# A minibinder against a pentacotripeptide-repeat region

The target was the pentacotripeptide-repeat region of a PRORP domain-containing protein from Selaginella moellendorffii. The binding site lay on helices toward the C-terminal end of the sequence and on the loops beside them.

Target sequence: MRHRNSISWNTLLVSYAQNEHTTTGKAFFSTLPEQNLVSWNVVIGMYALNGQTAQSLELFRNCVADGVKLDDVSFTSALIALSHSGEVDDSLFLFKSMITDYLVTPGKQQYGCIISLFARGGYDRSCKELIDTMPFFPDTHD

Starting binder, 80 residues: NLLERFARAEEIAQNNPSLHELFDGFAQEYFLLQVDILGLKMHAGGDEELEEEYDEEFEEEGERLLNRFERKVEEILRRQ

Predicted structure:
């Protein structure tokens, strides 16, 4: 009698993502019995970090179509993908959608993605103003 | 001038916990306005006249945001 497989499906998927085996990771994701928010976020992030912006965004849209409720990790992954591509308009649209359409409050990571986009475009002074006025600064009211 | 008004608004909110949520909402709107204007300026391709128009738009809309925030602060404090 063979030993039961004790390896989590998501653990294997993370391994493919970490080793930049995007084709294999996507194929494995497609064969999972259940695709939950964690598995979606892993593959969206996998393509984003590999610079495959179009594939990452298609997966993001498919996650929504599958009825999975997105979280801040989902948006960070998509924003990373867009920021690497330099797509300013798409990045700002997604960031605004996060707030207005999905009602997910941006955290420091999402604000940071947008600020990075402008910093890479050479708007260093404007980025200082953005940092100084963003909502998540330290205060006495922890 | 807008930054100075923002800093005063921030100080007021920090000293009054009942205004914290109102200020966070205002700061989010202000950030969105800033990035909208920067996005437009990036597309202007160095056209100084067009960038100046966008800077004027920022000043007008930023003033409207600050005026609205300040009115809401007055309403909240008046009800104390």
């Amino acid at each position: 009698m063979r030993h039961r497989n004790s390896i989590s499906w998501n653990t294997l998927l993370v391994s493919y993502a970490q080793n930049e085996h995007t084709t294999t990771g996507k194929a494995f994701f497609s064969t999972l019995p259940e695709q939950n928010l964690v598995s979606w976020n892993v593959v969206i992030g996998m393509y984003a970090l590999n610079g495959q912006t179009a594939q990452s965004l298609e997966l993001f849209r498919n996650c929504v179509a599958d009825g999975v409720k997105l979280d801040d990790v989902s948006f960070t992954s998509a924003l990373i993908a867009l920021s690497h591509s330099g797509e300013v308009d798409d990045s700002l649209f997604l960031f605004k959608s996060m707030i207005t359409d999905y009602l997910v409050t941006p955290g420091k990571q999402q604000y940071g993605c947008i600020i990075s986009l402008f910093a890479r475009g050479g708007y260093d002074r404007s980025c200082k103003e953005l940092i100084d006025t963003m909502p998540f600064f330290p205060d006495t009211h922890d | 001038n807008l930054l100075e008004r923002f800093a005063r608004a921030e100080e007021i909110a920090q000293n009054n916990p009942s205004l914290h949520e109102l200020f966070d909402g205002f700061a989010q709107e202000y950030f969105l306005l800033q990035v909208d204007i920067l996005g437009l300026k990036m597309h202007a391709g160095g056209d100084e006249e067009l960038e100046e128009e966008y800077d004027e738009e920022f000043e007008e809309e930023g003033e409207r945001l600050l005026n609205r925030f300040e009115r809401k602060v007055e309403e909240i404090l008046r009800r104390q």

The starting binder laid its helix 2 across a hydrophobic patch that included target Leu92, Phe95, Ile114, Phe118 and Leu130. Target Asp89 and Lys96 formed a charged rim on one side, while Thr133, Met134 and Pro135 bordered another, where binder helix 1 also made contact.

All structures and binding effects described here came from computer prediction, and none was measured in a laboratory. Each candidate carried one binder substitution and was compared with the running best, initially the starting binder.

## The hydrophobic patch and the Pro135 border

The substitution p.Val35Ile was predicted to make the binder bind the target better. Binder Val35, in the middle of helix 2, had packed against target Leu92, Ile114, Phe118 and Leu130. Isoleucine kept those partners and also reached Phe95. Its extra carbon probably filled spare room in the patch while preserving valine's branching next to the backbone. This candidate became the running best.

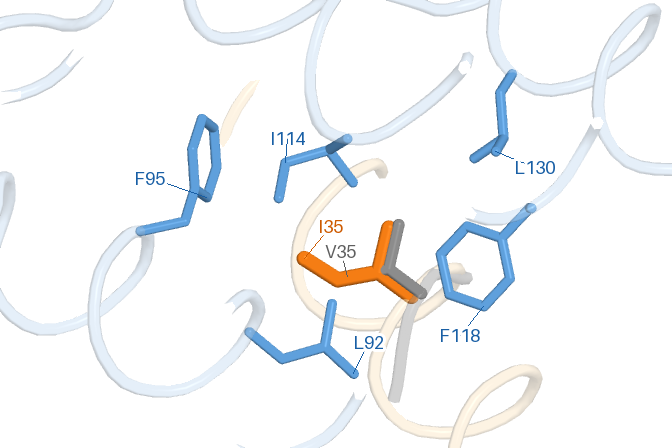
Binder p.Val35Ile, with the old side chain in gray, the new one in orange, and target Leu92, Phe95, Ile114, Phe118 and Leu130 in blue. Each close-up shows one of several predicted models, with close polar atoms joined by dashes; a bond that most other predictions lack is treated as absent in the text.

With p.Ala27Trp in place, the binder appeared in the prediction to fall far short of the running best. Binder Ala27 had rested on target Pro135. Tryptophan added packing on Thr133 and Met134 and a hydrogen bond to the Thr133 backbone, but binder Leu3 lost its contact with target Glu129. The large ring may have wedged the partners apart despite its local gains, and Ala27 stayed.

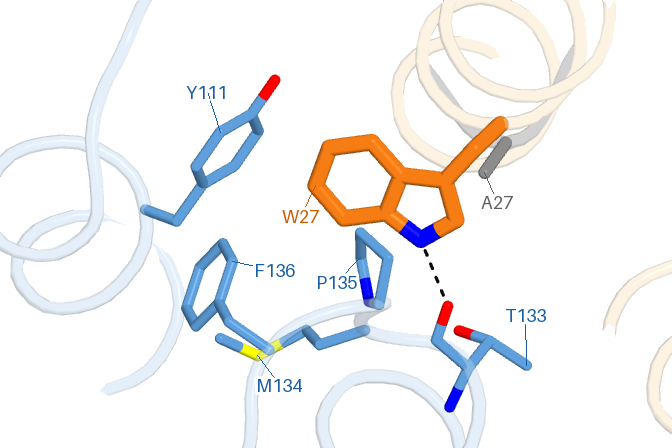
Binder p.Ala27Trp beside target Tyr111, Thr133, Met134, Pro135 and Phe136.

## Around the charged rim

Following p.Lys41Glu, the modelled complex was much less stable. Binder Lys41 had only grazed target Tyr123, and glutamate made no consistent contact with the target. So small a change in contacts did not explain the result. Reversing the charge may have upset longer-range electrostatics or the already acidic binder itself. Lysine was retained.

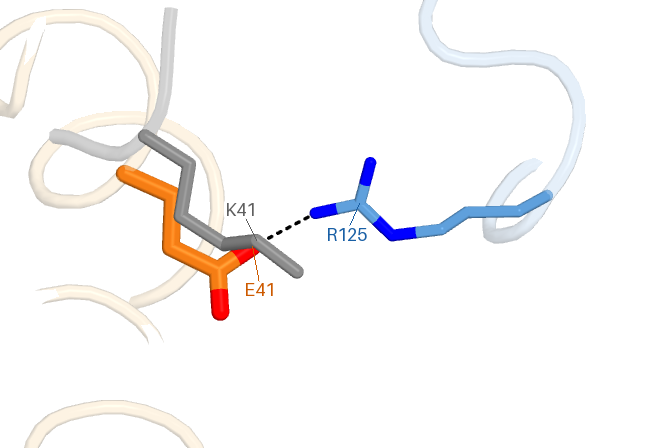
Binder p.Lys41Glu with target Arg125.

Carrying p.His43Leu, the binder was predicted to underperform the running best by a wide margin. Binder His43 had packed against target Asp89 and hydrogen-bonded to it, whereas leucine hardly reached it. Binder Leu38 gained packing on target Tyr123, and binder Lys41 and Met42 gained backbone hydrogen bonds to the same residue. These apparently could not make up for leaving the Asp89 carboxylate without its polar partner, and histidine stayed.

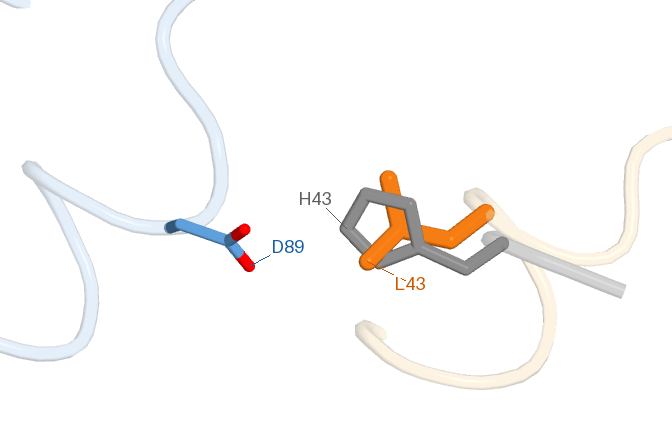
Binder p.His43Leu opposite target Asp89.

Next came p.Asp36Leu, which severely hurt predicted binding. Binder Asp36 had formed a salt bridge with target Lys96, and with leucine there the binder could not be placed reliably on the target. Leucine has no charge to offer a lysine, so loss of that pairing was the likely cause. The substitution was dropped.

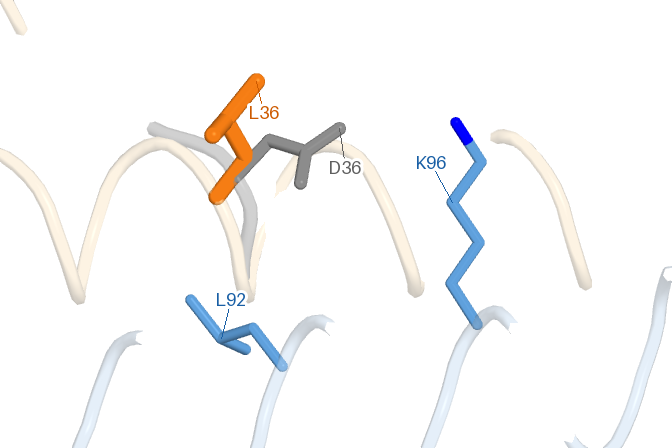
Binder p.Asp36Leu near target Leu92 and Lys96.

## The core and its borders

The substitution p.Ile35Leu made the binder's computed binding far worse. Leucine touched the same target residues as isoleucine (Leu92, Phe95, Ile114, Phe118 and Leu130), although binder Leu3 came away from target Glu129. The local contacts therefore offered little explanation. Leucine branches one carbon farther from the backbone, and that shape may have seated the helix less well. Isoleucine remained.

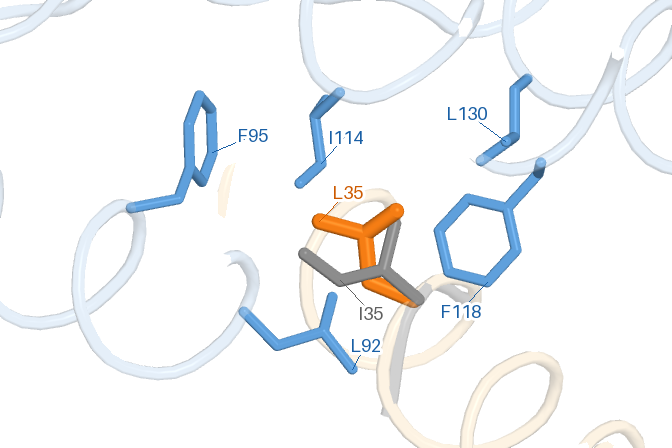
Binder p.Ile35Leu among target Leu92, Phe95, Ile114, Phe118 and Leu130.

With p.Phe31Leu in place, the binder was expected to bind much more weakly than the running best. Binder Phe31 had sat at the heart of the interface, against target Phe95, Tyr111, Ile114, Ile115, Leu130 and Met134. The leucine candidate had no dependable bound arrangement. Hydrophobicity alone seemed insufficient in a pocket that suited a broad, flat ring, and phenylalanine was kept.

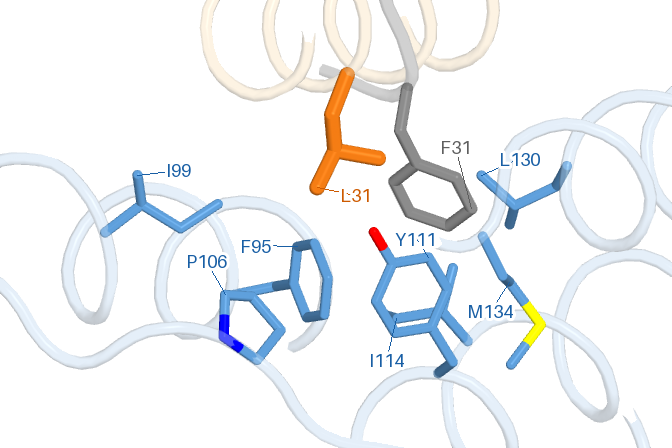
Binder p.Phe31Leu with target Phe95, Ile99, Pro106, Tyr111, Ile114, Leu130 and Met134.

After p.Ala27Val, the predicted stability of the complex fell sharply. Valine kept alanine's contact with target Pro135 and added Met134. As with tryptophan, more contact accompanied a poorer result, suggesting that the helix ran too close to the target here to accept added bulk. Valine's weaker tendency to form helices may also have contributed. Alanine again stayed.

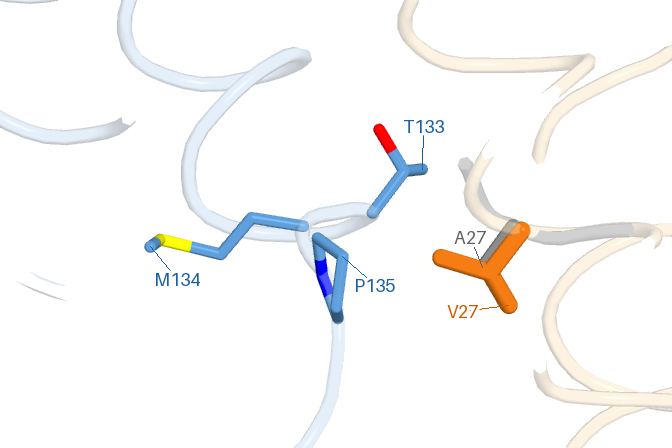
Binder p.Ala27Val beside target Thr133, Met134 and Pro135.

With p.His43Trp, the modelled binder greatly underperformed the running best. Histidine's hydrogen bond and packing with target Asp89 gave way to an uncertain placement of the whole binder. Tryptophan can donate a hydrogen bond, but from a larger, more hydrophobic ring with different geometry. Together with the leucine result, this suggested a need for a compact polar side chain, and His43 was retained.

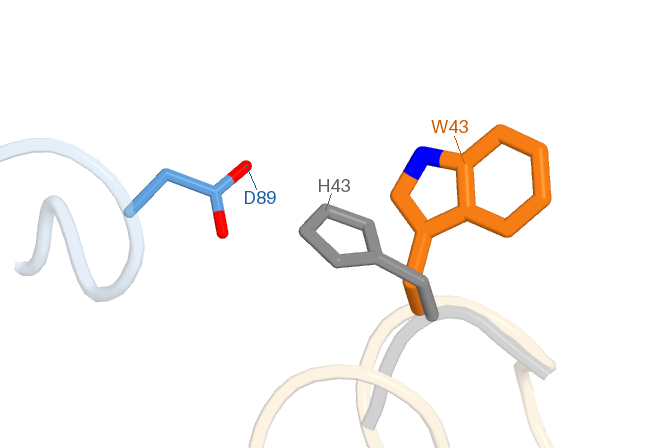
Binder p.His43Trp opposite target Asp89.

The substitution p.Ile35Tyr did great harm to predicted binding. Where isoleucine had fitted among target Leu92, Phe95, Ile114, Phe118 and Leu130, tyrosine left the model without a trustworthy binding position. The space that had accepted one more carbon than valine was probably too tight for a ring, and too nonpolar for a hydroxyl. The candidate was set aside.

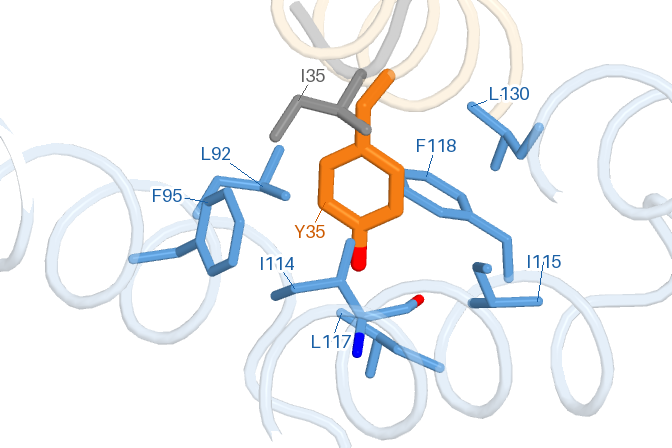
Binder p.Ile35Tyr, laid onto the earlier design's pose, with target Leu92, Phe95, Ile114, Ile115, Leu117, Phe118 and Leu130.

The substitution p.Asp36Gln was predicted to make the binder bind far worse. The salt bridge to target Lys96 disappeared, and glutamine found no lasting contact in its place. Since neither a hydrophobic nor a neutral polar residue had replaced aspartate successfully, the negative charge itself probably mattered. Asp36 stayed.

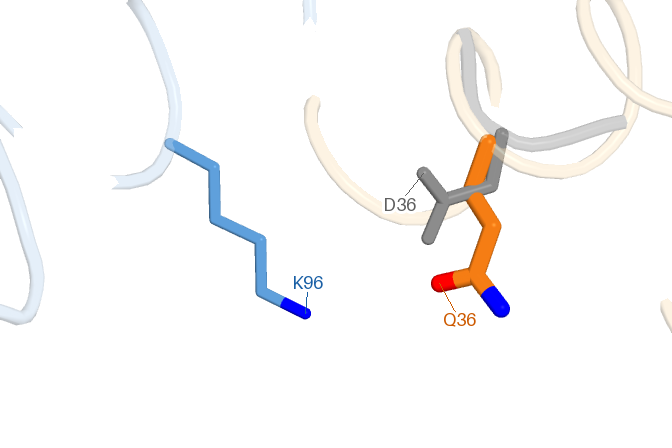
Binder p.Asp36Gln opposite target Lys96.

With p.Phe31Asn in place, the binder appeared in the model to trail the running best badly. No reliable complex emerged to replace the ring's packing in the pocket around target Phe95, Tyr111 and Met134. Asparagine would both underfill that space and bury a polar amide among mostly nonpolar side chains. Like leucine, it pointed to a need for the full ring, which was kept.

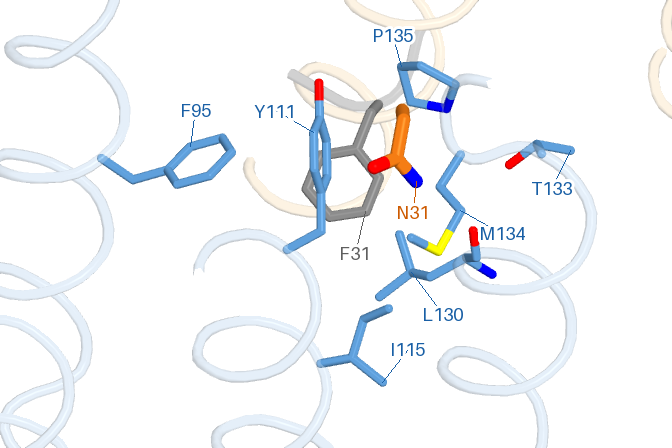
Binder p.Phe31Asn, laid onto the earlier design's pose, with target Phe95, Tyr111, Ile115, Leu130, Thr133, Met134 and Pro135.

## The surfaces around target Thr133 and Leu92

Following p.Tyr30Lys, the computed complex was far less stable. Binder Tyr30 had packed on target Thr133, while the lysine candidate could not be docked with confidence. A flexible, charged chain was probably a poor stand-in for tyrosine's surface, which may also have supported the binder's own fold. Tyrosine remained.

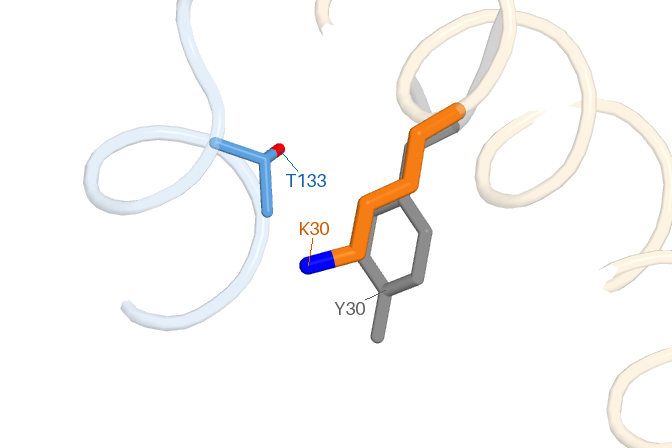
Binder p.Tyr30Lys beside target Thr133.

Bearing p.Gly39Ile, the binder was predicted to perform much worse than the running best. Binder Gly39 had only brushed target Leu92 and Phe118. Isoleucine packed on Leu92, but binder Ile35 lost target Phe95 and binder Leu3 lost target Glu129. A side chain that branched so near the backbone may have pushed the helix out of its seat. The substitution was not carried forward.

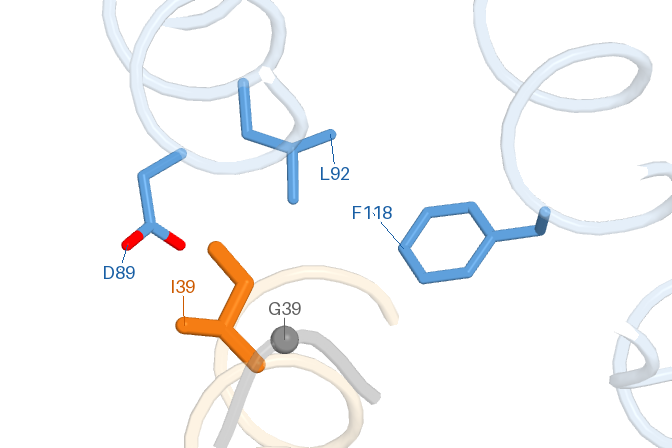
Binder p.Gly39Ile near target Asp89, Leu92 and Phe118.

The next substitution, p.Tyr30Phe, hurt predicted binding, though less than lysine had. Phenylalanine packed on target Thr133 just as tyrosine did, so the contacts did not account for the loss. The two substitutions together suggested that the ring did part of the work and the hydroxyl added something, perhaps by suiting a partly exposed position. Tyr30 was kept.

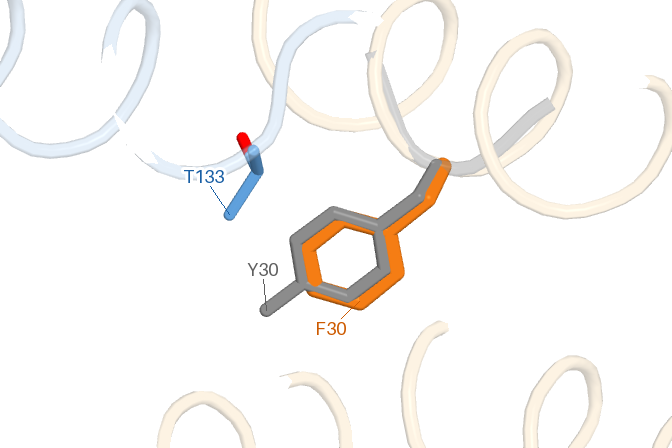
Binder p.Tyr30Phe beside target Thr133.

The substitution p.Gly39Gln made the binder bind better in the prediction. In place of glycine's glancing contacts, glutamine packed on target Leu92 and hydrogen-bonded to target Asp89. Binder Ile35 lost its packing on target Ile114, and binder His43 stopped packing on Asp89 but kept its hydrogen bond. Unlike isoleucine, glutamine is slender near the backbone and polar at the tip, which plausibly suited the boundary between patch and rim. This candidate became the running best.

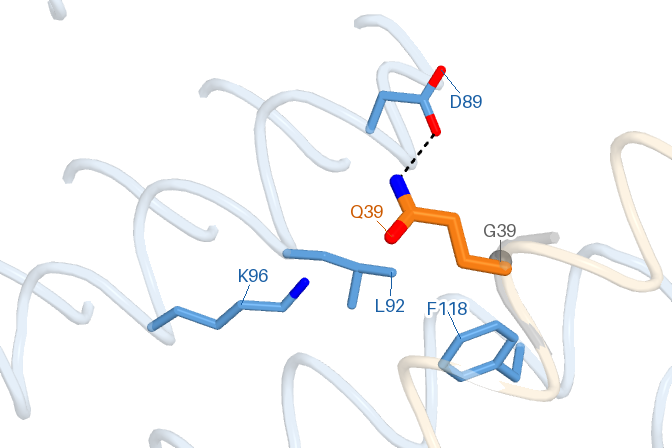
Binder p.Gly39Gln with target Asp89, Leu92, Lys96 and Phe118.

With p.Ile35Leu in place, now alongside Gln39, the binder was expected to underperform the running best. In this background isoleucine packed on target Leu92, Phe95 and Phe118. Leucine touched those plus Ile114 and Leu130, while binder Phe31 lost target Ile114. The penalty was milder than before, but again suggested that shape mattered more than the range of residues touched. Ile35 stayed.

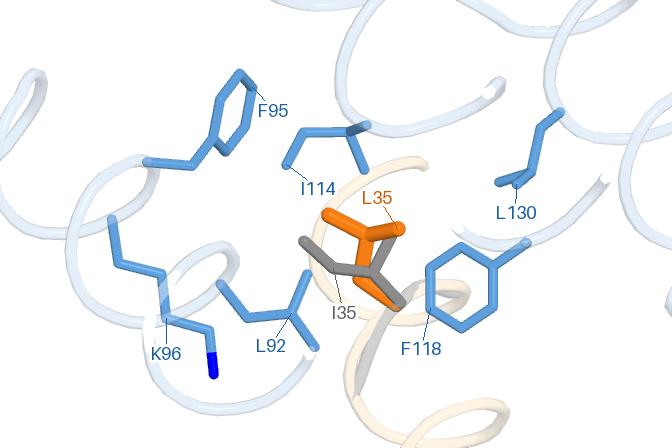
Binder p.Ile35Leu among target Leu92, Phe95, Lys96, Ile114, Phe118 and Leu130.

## The N-terminal part of binder helix 2

Following p.Gly25Asn, the modelled complex was about equally stable. Neither glycine nor asparagine made a persistent contact with the target, so this binder position probably lay outside the interface. The running best kept glycine.

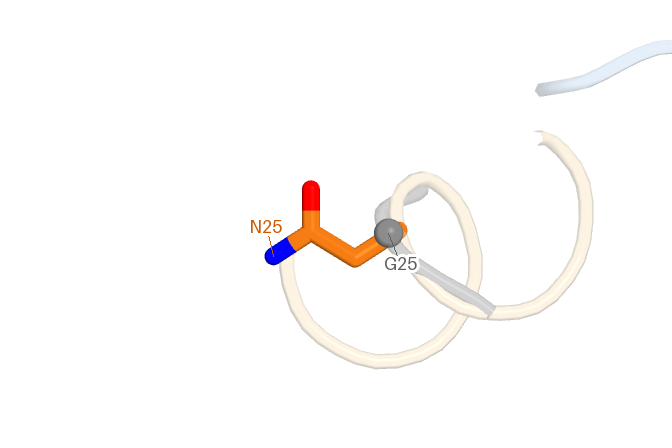
Binder p.Gly25Asn, with no target residue close enough to be drawn.

With p.Asp24Tyr in place, the binder was predicted to outperform the running best. Binder Asp24 had made only slight contact with target Pro135 and Phe137. Tyrosine packed on target Thr105 and Pro135 and hydrogen-bonded to the backbone of Pro106. Binder Glu10 also gained packing on target Pro138, and binder Gln28 a hydrogen bond to target Tyr111. The ring and hydroxyl seemed to bridge target loops that the short aspartate could not span, and the substitution was kept.

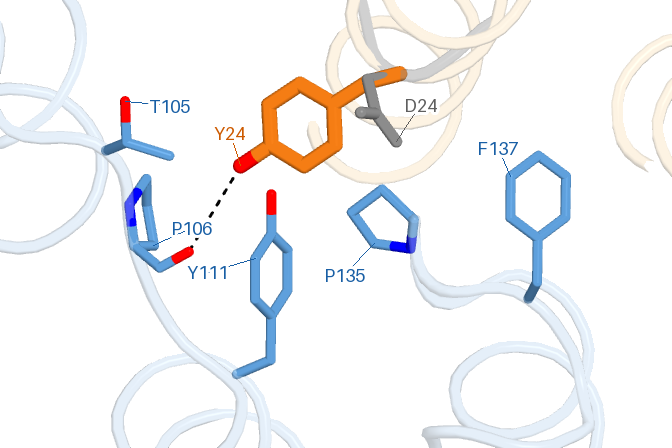
Binder p.Asp24Tyr with target Thr105, Pro106, Tyr111, Pro135 and Phe137.

## The resulting interface

The best design overall was p.Asp24Tyr + p.Val35Ile + p.Gly39Gln. It was predicted to bind far better than the starting binder, and its interface was modelled with confidence.

Final binder sequence: NLLERFARAEEIAQNNPSLHELFYGFAQEYFLLQIDILQLKMHAGGDEELEEEYDEEFEEEGERLLNRFERKVEEILRRQ

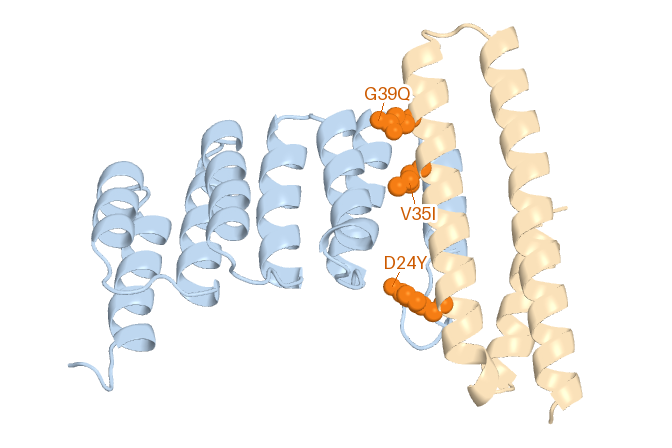
The whole final complex, with the target in pale blue, the binder in pale orange and the side chains that differ from the start as orange spheres.

## What the target wanted from a binder

The predictions favored a closely fitted hydrophobic core, with phenylalanine at binder position 31 and isoleucine at 35. Binder Leu32, Leu38 and Met42 extended that core, Gln34 hydrogen-bonded to target Thr133, and Glu10, Ala13, Gln14, His20 and Phe23 packed on target Phe137, although none of these was varied.

At the rim, the predictions favored matched polar groups: binder Asp36 for target Lys96, and binder Gln39 and His43 for target Asp89. On the other side they favored a small alanine at binder position 27 against target Pro135, tyrosine at 30 against target Thr133, and tyrosine at 24 to reach the loops.

They disfavored smaller side chains at binder position 31, leucine or tyrosine at 35, added bulk at 27, isoleucine at 39 and glutamate in place of Lys41. Removing the charge at 36, the hydroxyl or ring at 30, or the compact polar group at 43 also lowered predicted binding. Additional contacts were a poor guide unless the side chain's shape and chemistry suited the site.